The target is 2-dehydro-3-deoxyphosphogluconate aldolase from Mammaliicoccus sciuri.

Target sequence: MSCQFELEHIGINTDNQSEALELANTLSEIFNLHPRHGQKSEFAGKYFECMKSPYLGRNGHIAMRTSNLEEAVKELKEKGIKFNTDTAAYDDHERLKNIYIDQEFGGFAIHILQSNI

Starting binder, a nanobody numbered sequentially rather than by an antibody scheme: EVQLVESGGGVVQPGRSLRLSCAASGFRFSRSQMHWVRQAPGKGLEWIGNIFGSGEKDYNPSLKSLVTISRDDSTNTLYLQMNSLRAEDTAIYYCARINPYGPEDDPDLGPSWGKGTLVTVSS

Backbone model:
Amino acid sequence: MSCQFELEHIGINTDNQSEALELANTLSEIFNLHPRHGQKSEFAGKYFECMKSPYLGRNGHIAMRTSNLEEAVKELKEKGIKFNTDTAAYDDHERLKNIYIDQEFGGFAIHILQSNI
Amino acid sequence: EVQLVESGGGVVQPGRSLRLSCAASGFRFSRSQMHWVRQAPGKGLEWIGNIFGSGEKDYNPSLKSLVTISRDDSTNTLYLQMNSLRAEDTAIYYCARINPYGPEDDPDLGPSWGKGTLVTVSS
Repeated sequence: MSCQFELEHIGINTDNQSEALELANTLSEIFNLHPRHGQKSEFAGKYFECMKSPYLGRNGHIAMRTSNLEEAVKELKEKGIKFNTDTAAYDDHERLKNIYIDQEFGGFAIHILQSNI
Repeated sequence: EVQLVESGGGVVQPGRSLRLSCAASGFRFSRSQMHWVRQAPGKGLEWIGNIFGSGEKDYNPSLKSLVTISRDDSTNTLYLQMNSLRAEDTAIYYCARINPYGPEDDPDLGPSWGKGTLVTVSS
């Protein structure tokens, strides 16, 4: 059975902290979400990550999640998808937690996260 | 379990060169993005540069002509070469394992830091 993917969050580029904060607060008010402060980002709920500085992807980034990221990457490589191994993040047990696909899609960078089930 | 131990600091005369080392253990060094960061007395942290597992590097533009980062994956060692040292290069120098592309709220992906090594540039 093929690996399944779900949308995790959308990253939106802004130029600085105050623009990121304003955007996250606006989205939180519009959609009744809880704002949250991060180091790199201001968040609106679970779905919107407002970057405090320009980040990967000309228009932003899209995170997908999957239950077995290492198997998903293997399957996608067999289909010819290339990954940016320099973006790979591993936990202290050498398990892959995050990796970016090595291209943009409609100006968005796409990465895939290991679900924490 | 993750350990990063800097060495090679000390007192050095202006104009000289210095090579710092960072011995890494407790993780797969060859897969990790590694960074050098310094903190001058009374100042905040200043990023020097990084090196990816691939060997590709990025530098702070203001330091780019003065420093070289390298890695030896066979000995799990990160290096910082500094040239033409000046008094303003006096700082504690830290190595760190940081992946800026991972989700920032994942507790398993937080940064790891060494304790630092002091470099004093003094005549």

All structures and outcomes here are predictions from a structural model, and none is verified by measurement.

The first trial applies Gly53→Ile/Gly102→Ala to the binder. Gly53, in CDR2, only grazes target Asp86, while Gly102, in CDR3, makes a backbone hydrogen bond to target Lys40. What follows for predicted binding is a large enhancement, and this variant becomes the running best. Ile53 gains a backbone hydrogen bond to Asp86, Ala102 keeps the bond to Lys40, and binder Arg28 adds a salt bridge to target Glu94. Replacing flexible glycines may steady both loops in their bound shapes, though neither edit can be credited alone.

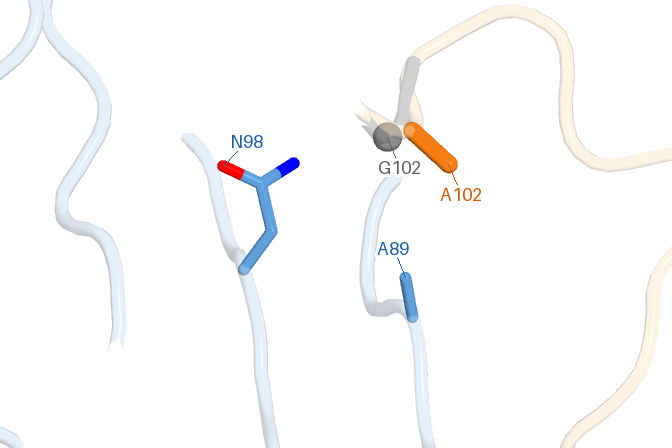
Gly102→Ala near target Ala89 and Asn98, with the old residue in gray, the new side chain in orange and target residues in blue. In every panel, a dashed line is a polar contact in that particular model; only those that persist from model to model count as bonds in the text.

Trial 2 is Tyr101→Gln, in CDR3. The tyrosine nestles against target Tyr55, Leu56, Thr87 and Tyr100, and its backbone hydrogen-bonds to target Asn98. Against the running best, the variant loses heavily on predicted affinity and is dropped. The model cannot place this binder reliably, so its new contacts are unknown. A flexible, polar glutamine is probably a poor substitute for a broad ring on this largely nonpolar patch.

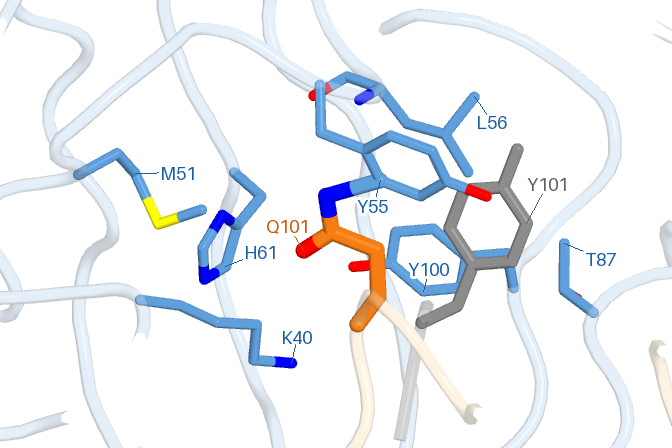
Tyr101→Gln with target Lys40, Met51, Tyr55, Leu56, His61, Thr87 and Tyr100.

Trial 3 combines Asn99→Gln/Tyr101→His, changing the same tyrosine and a CDR3 asparagine that hydrogen-bonds to the target backbone at Thr87 and Ala88. As a result, computed affinity decreases sharply, and neither edit is kept. His101 retains most of the tyrosine's contacts and hydrogen-bonds to target Tyr55, but loses target Tyr100. Gln99 lies against target Ala89 and bonds to the backbone of Tyr90 instead, while binder Ser54 loses its bonds to target Asp86. The smaller ring and longer amide may together shift how the binder sits.

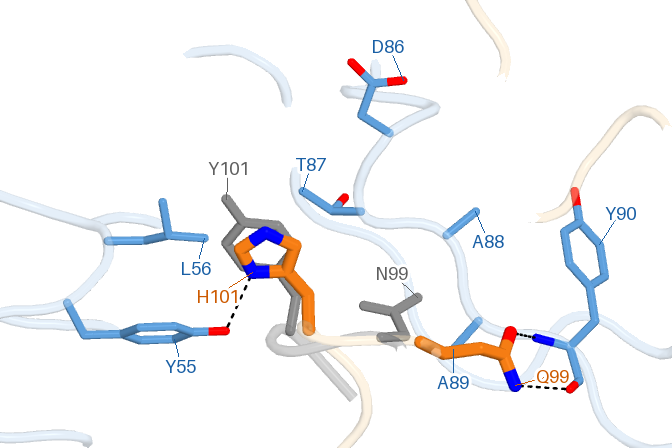
Asn99→Gln/Tyr101→His with target Tyr55, Leu56 and the stretch from Asp86 to Tyr90.

In trial 4, the binder is changed by Arg28→Lys/Glu104→Lys. Arg28, in CDR1, pairs with target Glu94. Glu104, in CDR3, rests against target Gly38, Gln39, Lys40 and Phe43 and hydrogen-bonds to the backbone of Gln39, Lys40 and Ser41, close to the like charge of target Glu49. The predicted consequence is a severe impairment of binding, so the running best stands. Lys28 touches Glu94 without a salt bridge. Lys104 keeps Phe43 and pairs with target Glu8, but the backbone bonds are gone. Lysine cannot accept hydrogen bonds as a carboxylate does, which may explain part of the loss.

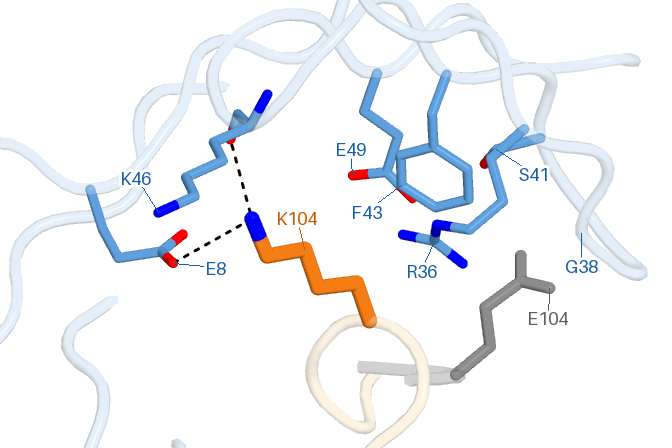
Glu104→Lys with target Glu8, Arg36, Gly38, Ser41, Phe43, Lys46 and Glu49.

Trial 5 is Phe52→Gln/Glu104→Arg. Phe52, in CDR2, leans on target Asp86, and Glu104 holds the target's Gly38–Ser41 segment. Against the running best, this variant loses on modelled affinity and is set aside. Gln52 still meets Asp86, whereas Arg104 finds no lasting partner. The lost hydrogen bonds at position 104 are the likelier cause, although the edits are not separated.

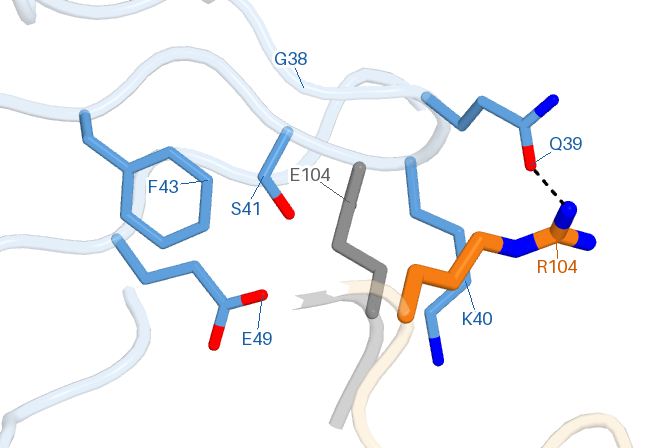
Glu104→Arg beside target Gly38, Gln39, Lys40, Ser41, Phe43 and Glu49.

Trial 6 introduces Arg31→Lys/Ser54→Leu. Arg31, in CDR1, lies against target Tyr90, and Ser54, in CDR2, hydrogen-bonds to target Asp86 through both backbone and side chain. With these edits, predicted affinity decreases, and both are discarded. Lys31 preserves the Tyr90 contact, but Leu54 only brushes target Thr85 and Asp86. Leucine has no hydroxyl to offer the aspartate, and its bulk may also hold the binder's backbone away.

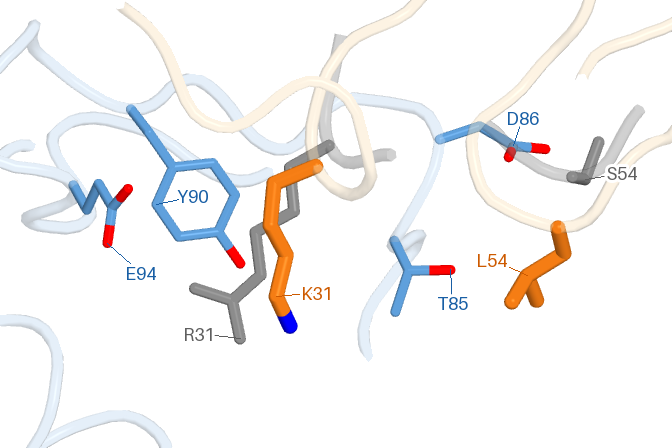
Arg31→Lys/Ser54→Leu with target Thr85, Asp86, Tyr90 and Glu94.

Trial 7 changes the binder by Phe52→Tyr/Ser54→Tyr, replacing the ring that rests on target Asp86 and the serine that bonds to it. What follows for computed binding is impairment, and the running best is unchanged. Tyr52 keeps the phenylalanine's contact, while Tyr54 hardly engages target Thr85 and Asp86. Binder Glu56 also comes near the like charge of Asp86. A hydroxyl at position 54 seems insufficient when it sits at the far end of a large ring.

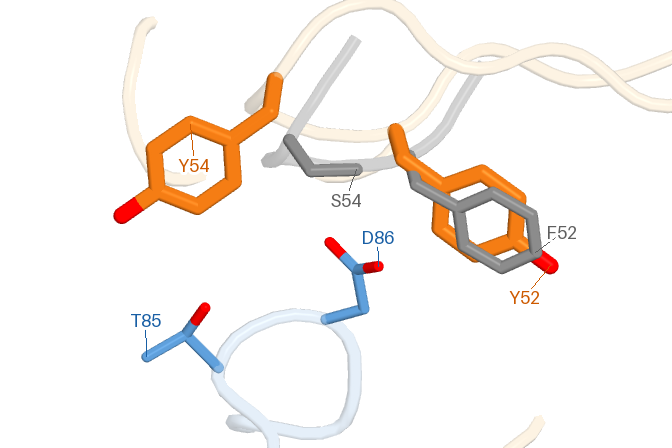
Phe52→Tyr/Ser54→Tyr beside target Thr85 and Asp86.

Trial 8 is Glu56→Lys, at a CDR2 position that currently has no stable contact with the target. Against the running best, the variant wins on predicted affinity and takes its place. Lys56 makes only glancing contact with target Asp86, so no new bond explains the gain. Longer-range electrostatics is a plausible reason, since a positive charge replaces a negative one near the aspartate.

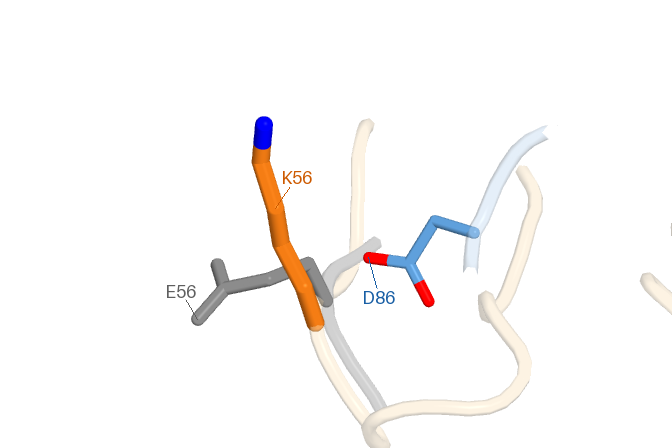
Glu56→Lys beside target Asp86.

Trial 9 makes the edit Asn99→Leu, at the residue that hydrogen-bonds to the backbone of target Thr87 and Ala88. As a result, modelled affinity decreases, and asparagine stays. Leu99 merely skims target Ala89. Leucine is close to asparagine in size but has no polar group, so the missing bonds to the target backbone probably account for the decline.

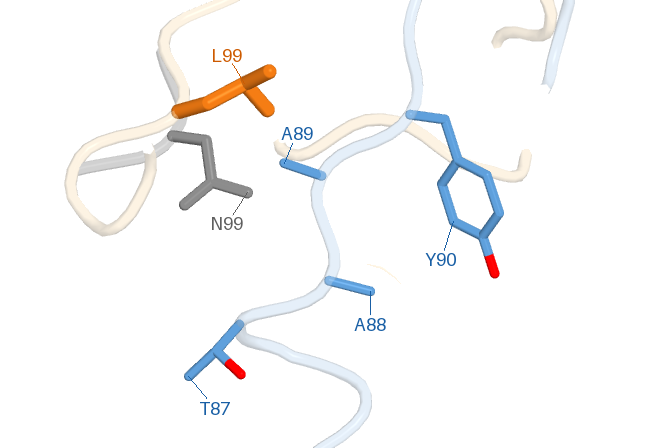
Asn99→Leu with target Thr87, Ala88, Ala89 and Tyr90.

In trial 10, the binder receives Phe52→Lys/Asp105→Leu. Phe52 contacts target Asp86, and Asp105, in CDR3, forms a salt bridge with target Arg36. The predicted effect on binding is enhancement, and both edits join the running best. Lys52 still rests on Asp86, while Leu105 trades the salt bridge for packing against target Arg36 and Phe43. Covering that surface may be worth more than the ion pair, and lysine may suit the acidic Asp86, but their separate shares are unknown.

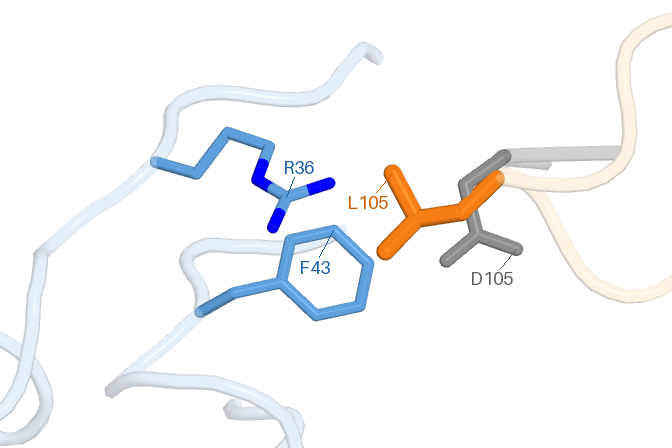
Asp105→Leu beside target Arg36 and Phe43.

Trial 11 is Tyr101→Trp/Glu104→Tyr. Tyr101 occupies the patch around target Tyr55 and Leu56, and Glu104 bonds to the target backbone from Gln39 to Ser41. Against the running best, the variant loses by a wide margin on computed affinity and is rejected. No dependable bound arrangement emerges, so contacts cannot explain the result. The larger side chains may be hard to accommodate, and tyrosine lacks the carboxylate that makes those backbone bonds.

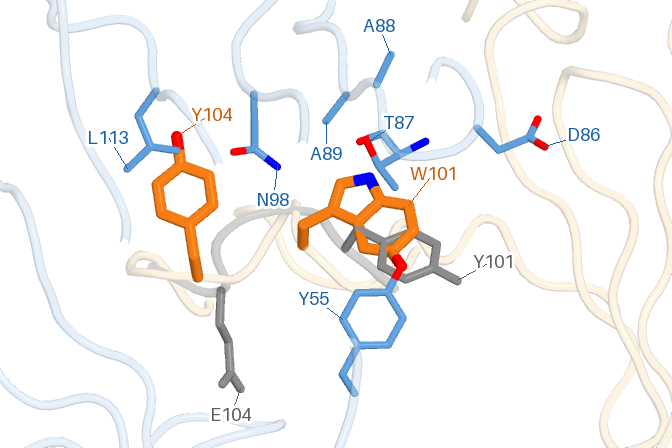
Tyr101→Trp/Glu104→Tyr with target Tyr55, Asp86 through Ala89, Asn98 and Leu113.

Trial 12 applies Ser54→Lys alone, at the serine hydrogen-bonded to target Asp86. As a result of this edit, predicted affinity falls, and serine is retained. Lys54 scarcely meets target Thr85 and Asp86, and neighbouring binder Ile53 loses its own backbone bond to Asp86. Opposite charge apparently cannot replace a close fit here. As with leucine and tyrosine, a larger side chain seems to disrupt the geometry that serine allows.

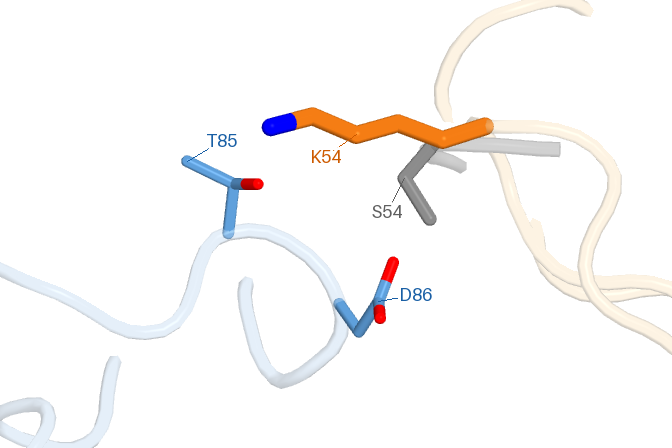
Ser54→Lys beside target Thr85 and Asp86.

Trial 13 changes the binder by Pro103→Lys. This CDR3 proline sits against target Asn98 and Leu113. What follows for modelled binding is a large impairment, and the edit is dropped. Lys103 keeps Leu113 and forms a salt bridge with target Glu8, but leaves Asn98, and binder Leu105 comes away from target Phe43. Proline's rigid ring probably shapes the loop for its neighbours, a role the new ion pair does not replace.

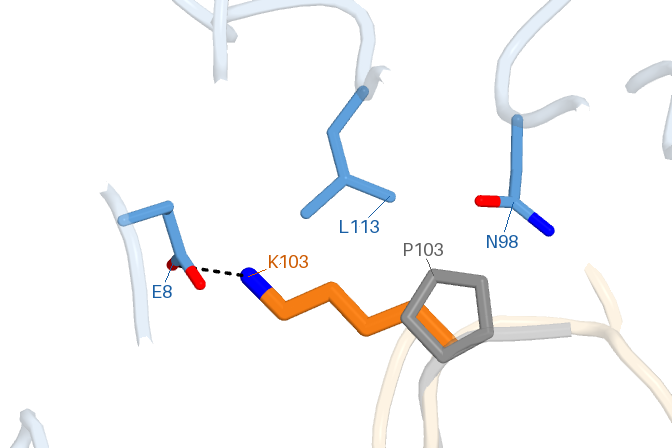
Pro103→Lys with target Glu8, Asn98 and Leu113.

Trial 14 is Glu104→Asp, shortening the side chain that bonds to the backbone of target Gln39, Lys40 and Ser41. Against the running best, the variant roughly ties on predicted affinity, so glutamate stays. Asp104 keeps those bonds, remains near target Glu49 and touches target Phe43, while binder Leu105 adds contact with target Gly38. This suggests that the carboxylate matters more than the exact length of the chain carrying it.

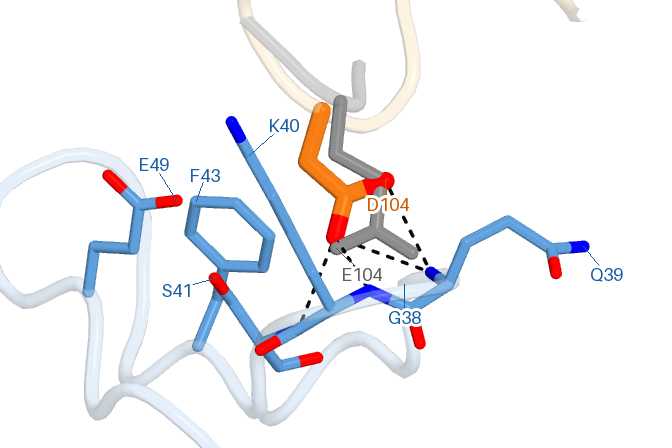
Glu104→Asp with target Gly38, Gln39, Lys40, Ser41, Phe43 and Glu49.

Trial 15 pairs Lys56→Phe/Glu104→Phe. Lys56 lightly touches target Asp86, and Glu104 lies along the target's Gly38–Ser41 segment. As a result, computed affinity decreases steeply, and neither edit is carried forward. Phe56 has no persistent contact. Phe104 settles against target His9, Arg36 and Phe43 without the backbone bonds. Binder Leu105 loses Phe43, and binder Asp108 loses its salt bridge with target Lys97. Aromatic packing appears not to replace the carboxylate's hold, though removing the charge at 56 may also contribute.

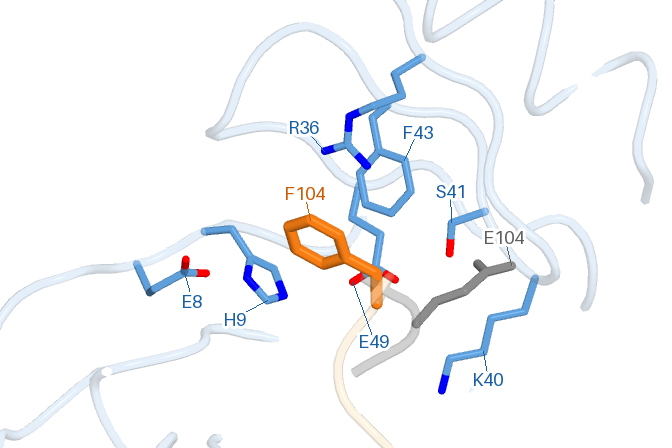
Glu104→Phe with target Glu8, His9, Arg36, Lys40, Ser41, Phe43 and Glu49.

In trial 16, the binder is changed by Arg28→His/Glu104→Gly. Arg28 forms a salt bridge with target Glu94, and Glu104 bonds to the target backbone around Lys40. Binding is predicted to be greatly impaired, and the running best stands. His28 hydrogen-bonds to Glu94 and binder Arg31 takes over the salt bridge, but Gly104 hardly reaches target Gln39 and Lys40. Binder Asp108 again parts from target Lys97. Because Glu94 remains engaged, the missing side chain at 104 is the more likely cause.

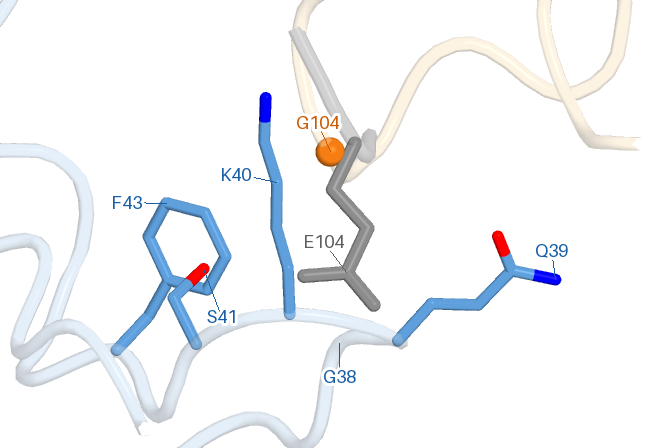
Glu104→Gly beside target Gly38, Gln39, Lys40, Ser41 and Phe43.

Trial 17 is Asp106→Lys, at a CDR3 aspartate that forms a salt bridge with target Lys97. Against the running best, the variant loses on expected affinity and is not kept. Lys106 only grazes target Asn116. Binder Asp108 also loses its bridge to Lys97, and binder Leu109 leaves target Ala89. Reversing the charge probably repels Lys97 and unsettles this stretch of the loop.

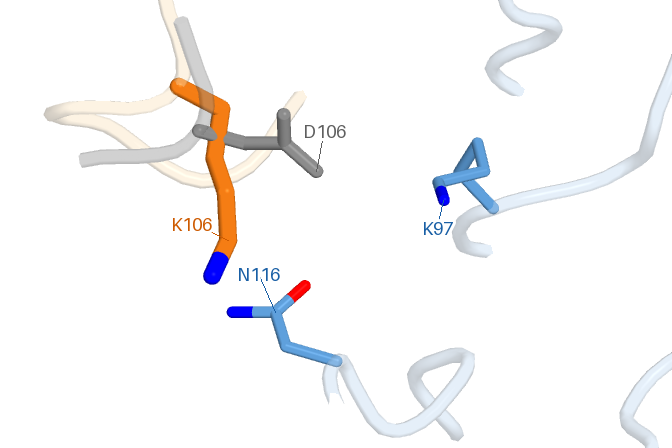
Asp106→Lys with target Lys97 and Asn116.

Trial 18 combines Arg97→Asn/Glu104→Phe. Binder Arg97, in CDR3, pairs with target Asp92, and Glu104 bonds to the target's Gln39–Ser41 backbone. As a result of the edits, predicted affinity decreases greatly, and both are discarded. Asn97 holds no steady contact, and Phe104 lies against target Arg36 and Phe43. Binder Leu105 loses Phe43, while binder Asp108 loses target Lys97 and nears the like charge of Asp92. Both lost polar attachments may matter, but the cost of changing Arg97 is not isolated.

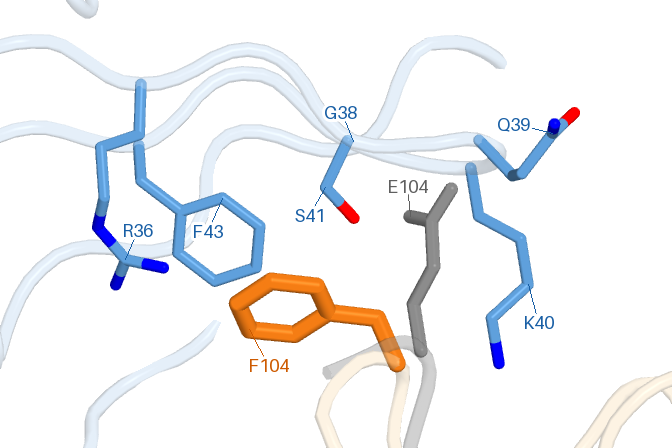
Glu104→Phe with target Arg36, Gly38, Gln39, Lys40, Ser41 and Phe43.

The overall best is the trial 10 design, carrying Gly53→Ile/Gly102→Ala, Glu56→Lys and Phe52→Lys/Asp105→Leu. Its predicted binding is far better than that of the starting design, and its interface is modelled with confidence.

Final sequence: EVQLVESGGGVVQPGRSLRLSCAASGFRFSRSQMHWVRQAPGKGLEWIGNIKISGKKDYNPSLKSLVTISRDDSTNTLYLQMNSLRAEDTAIYYCARINPYAPELDPDLGPSWGKGTLVTVSS

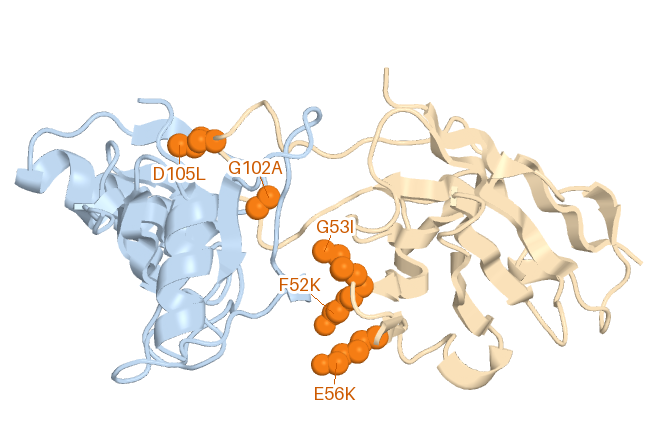
The whole final complex, with the target in pale blue, the binder in pale orange and side chains that differ from the start as orange spheres.

The predictions favor a binder whose CDR3 carries most of the interface. Binder position 101 prefers tyrosine against target Tyr55, Leu56, Thr87 and Tyr100, and position 103 prefers proline against target Asn98 and Leu113. Position 104 takes either glutamate or aspartate to bond with the target's Gln39–Ser41 backbone, despite nearby target Glu49. Every variant with a basic, aromatic or glycine residue there fares worse, though each carries a second edit. Binder Asn99 supplies a short amide for the target backbone at Ala88, and Asp106 a negative charge for target Lys97. With less direct support, the predictions also favor keeping binder Arg97 opposite target Asp92 and placing a nonpolar Leu105 against target Arg36 and Phe43.

In CDR2, the favored arrangement around target Asp86 is a small, hydrogen-bonding Ser54, with lysine nearby at 56 and possibly 52. Binder Ile53 and Ala102 are favored as a pair over glycines. The changes to avoid are bulky residues at 54, leucine at 99, replacing Tyr101 or Pro103, removing the carboxylate at 104 and reversing the charge at 106. In these models, a new salt bridge to target Glu8 does not make up for disturbing the fit of CDR3.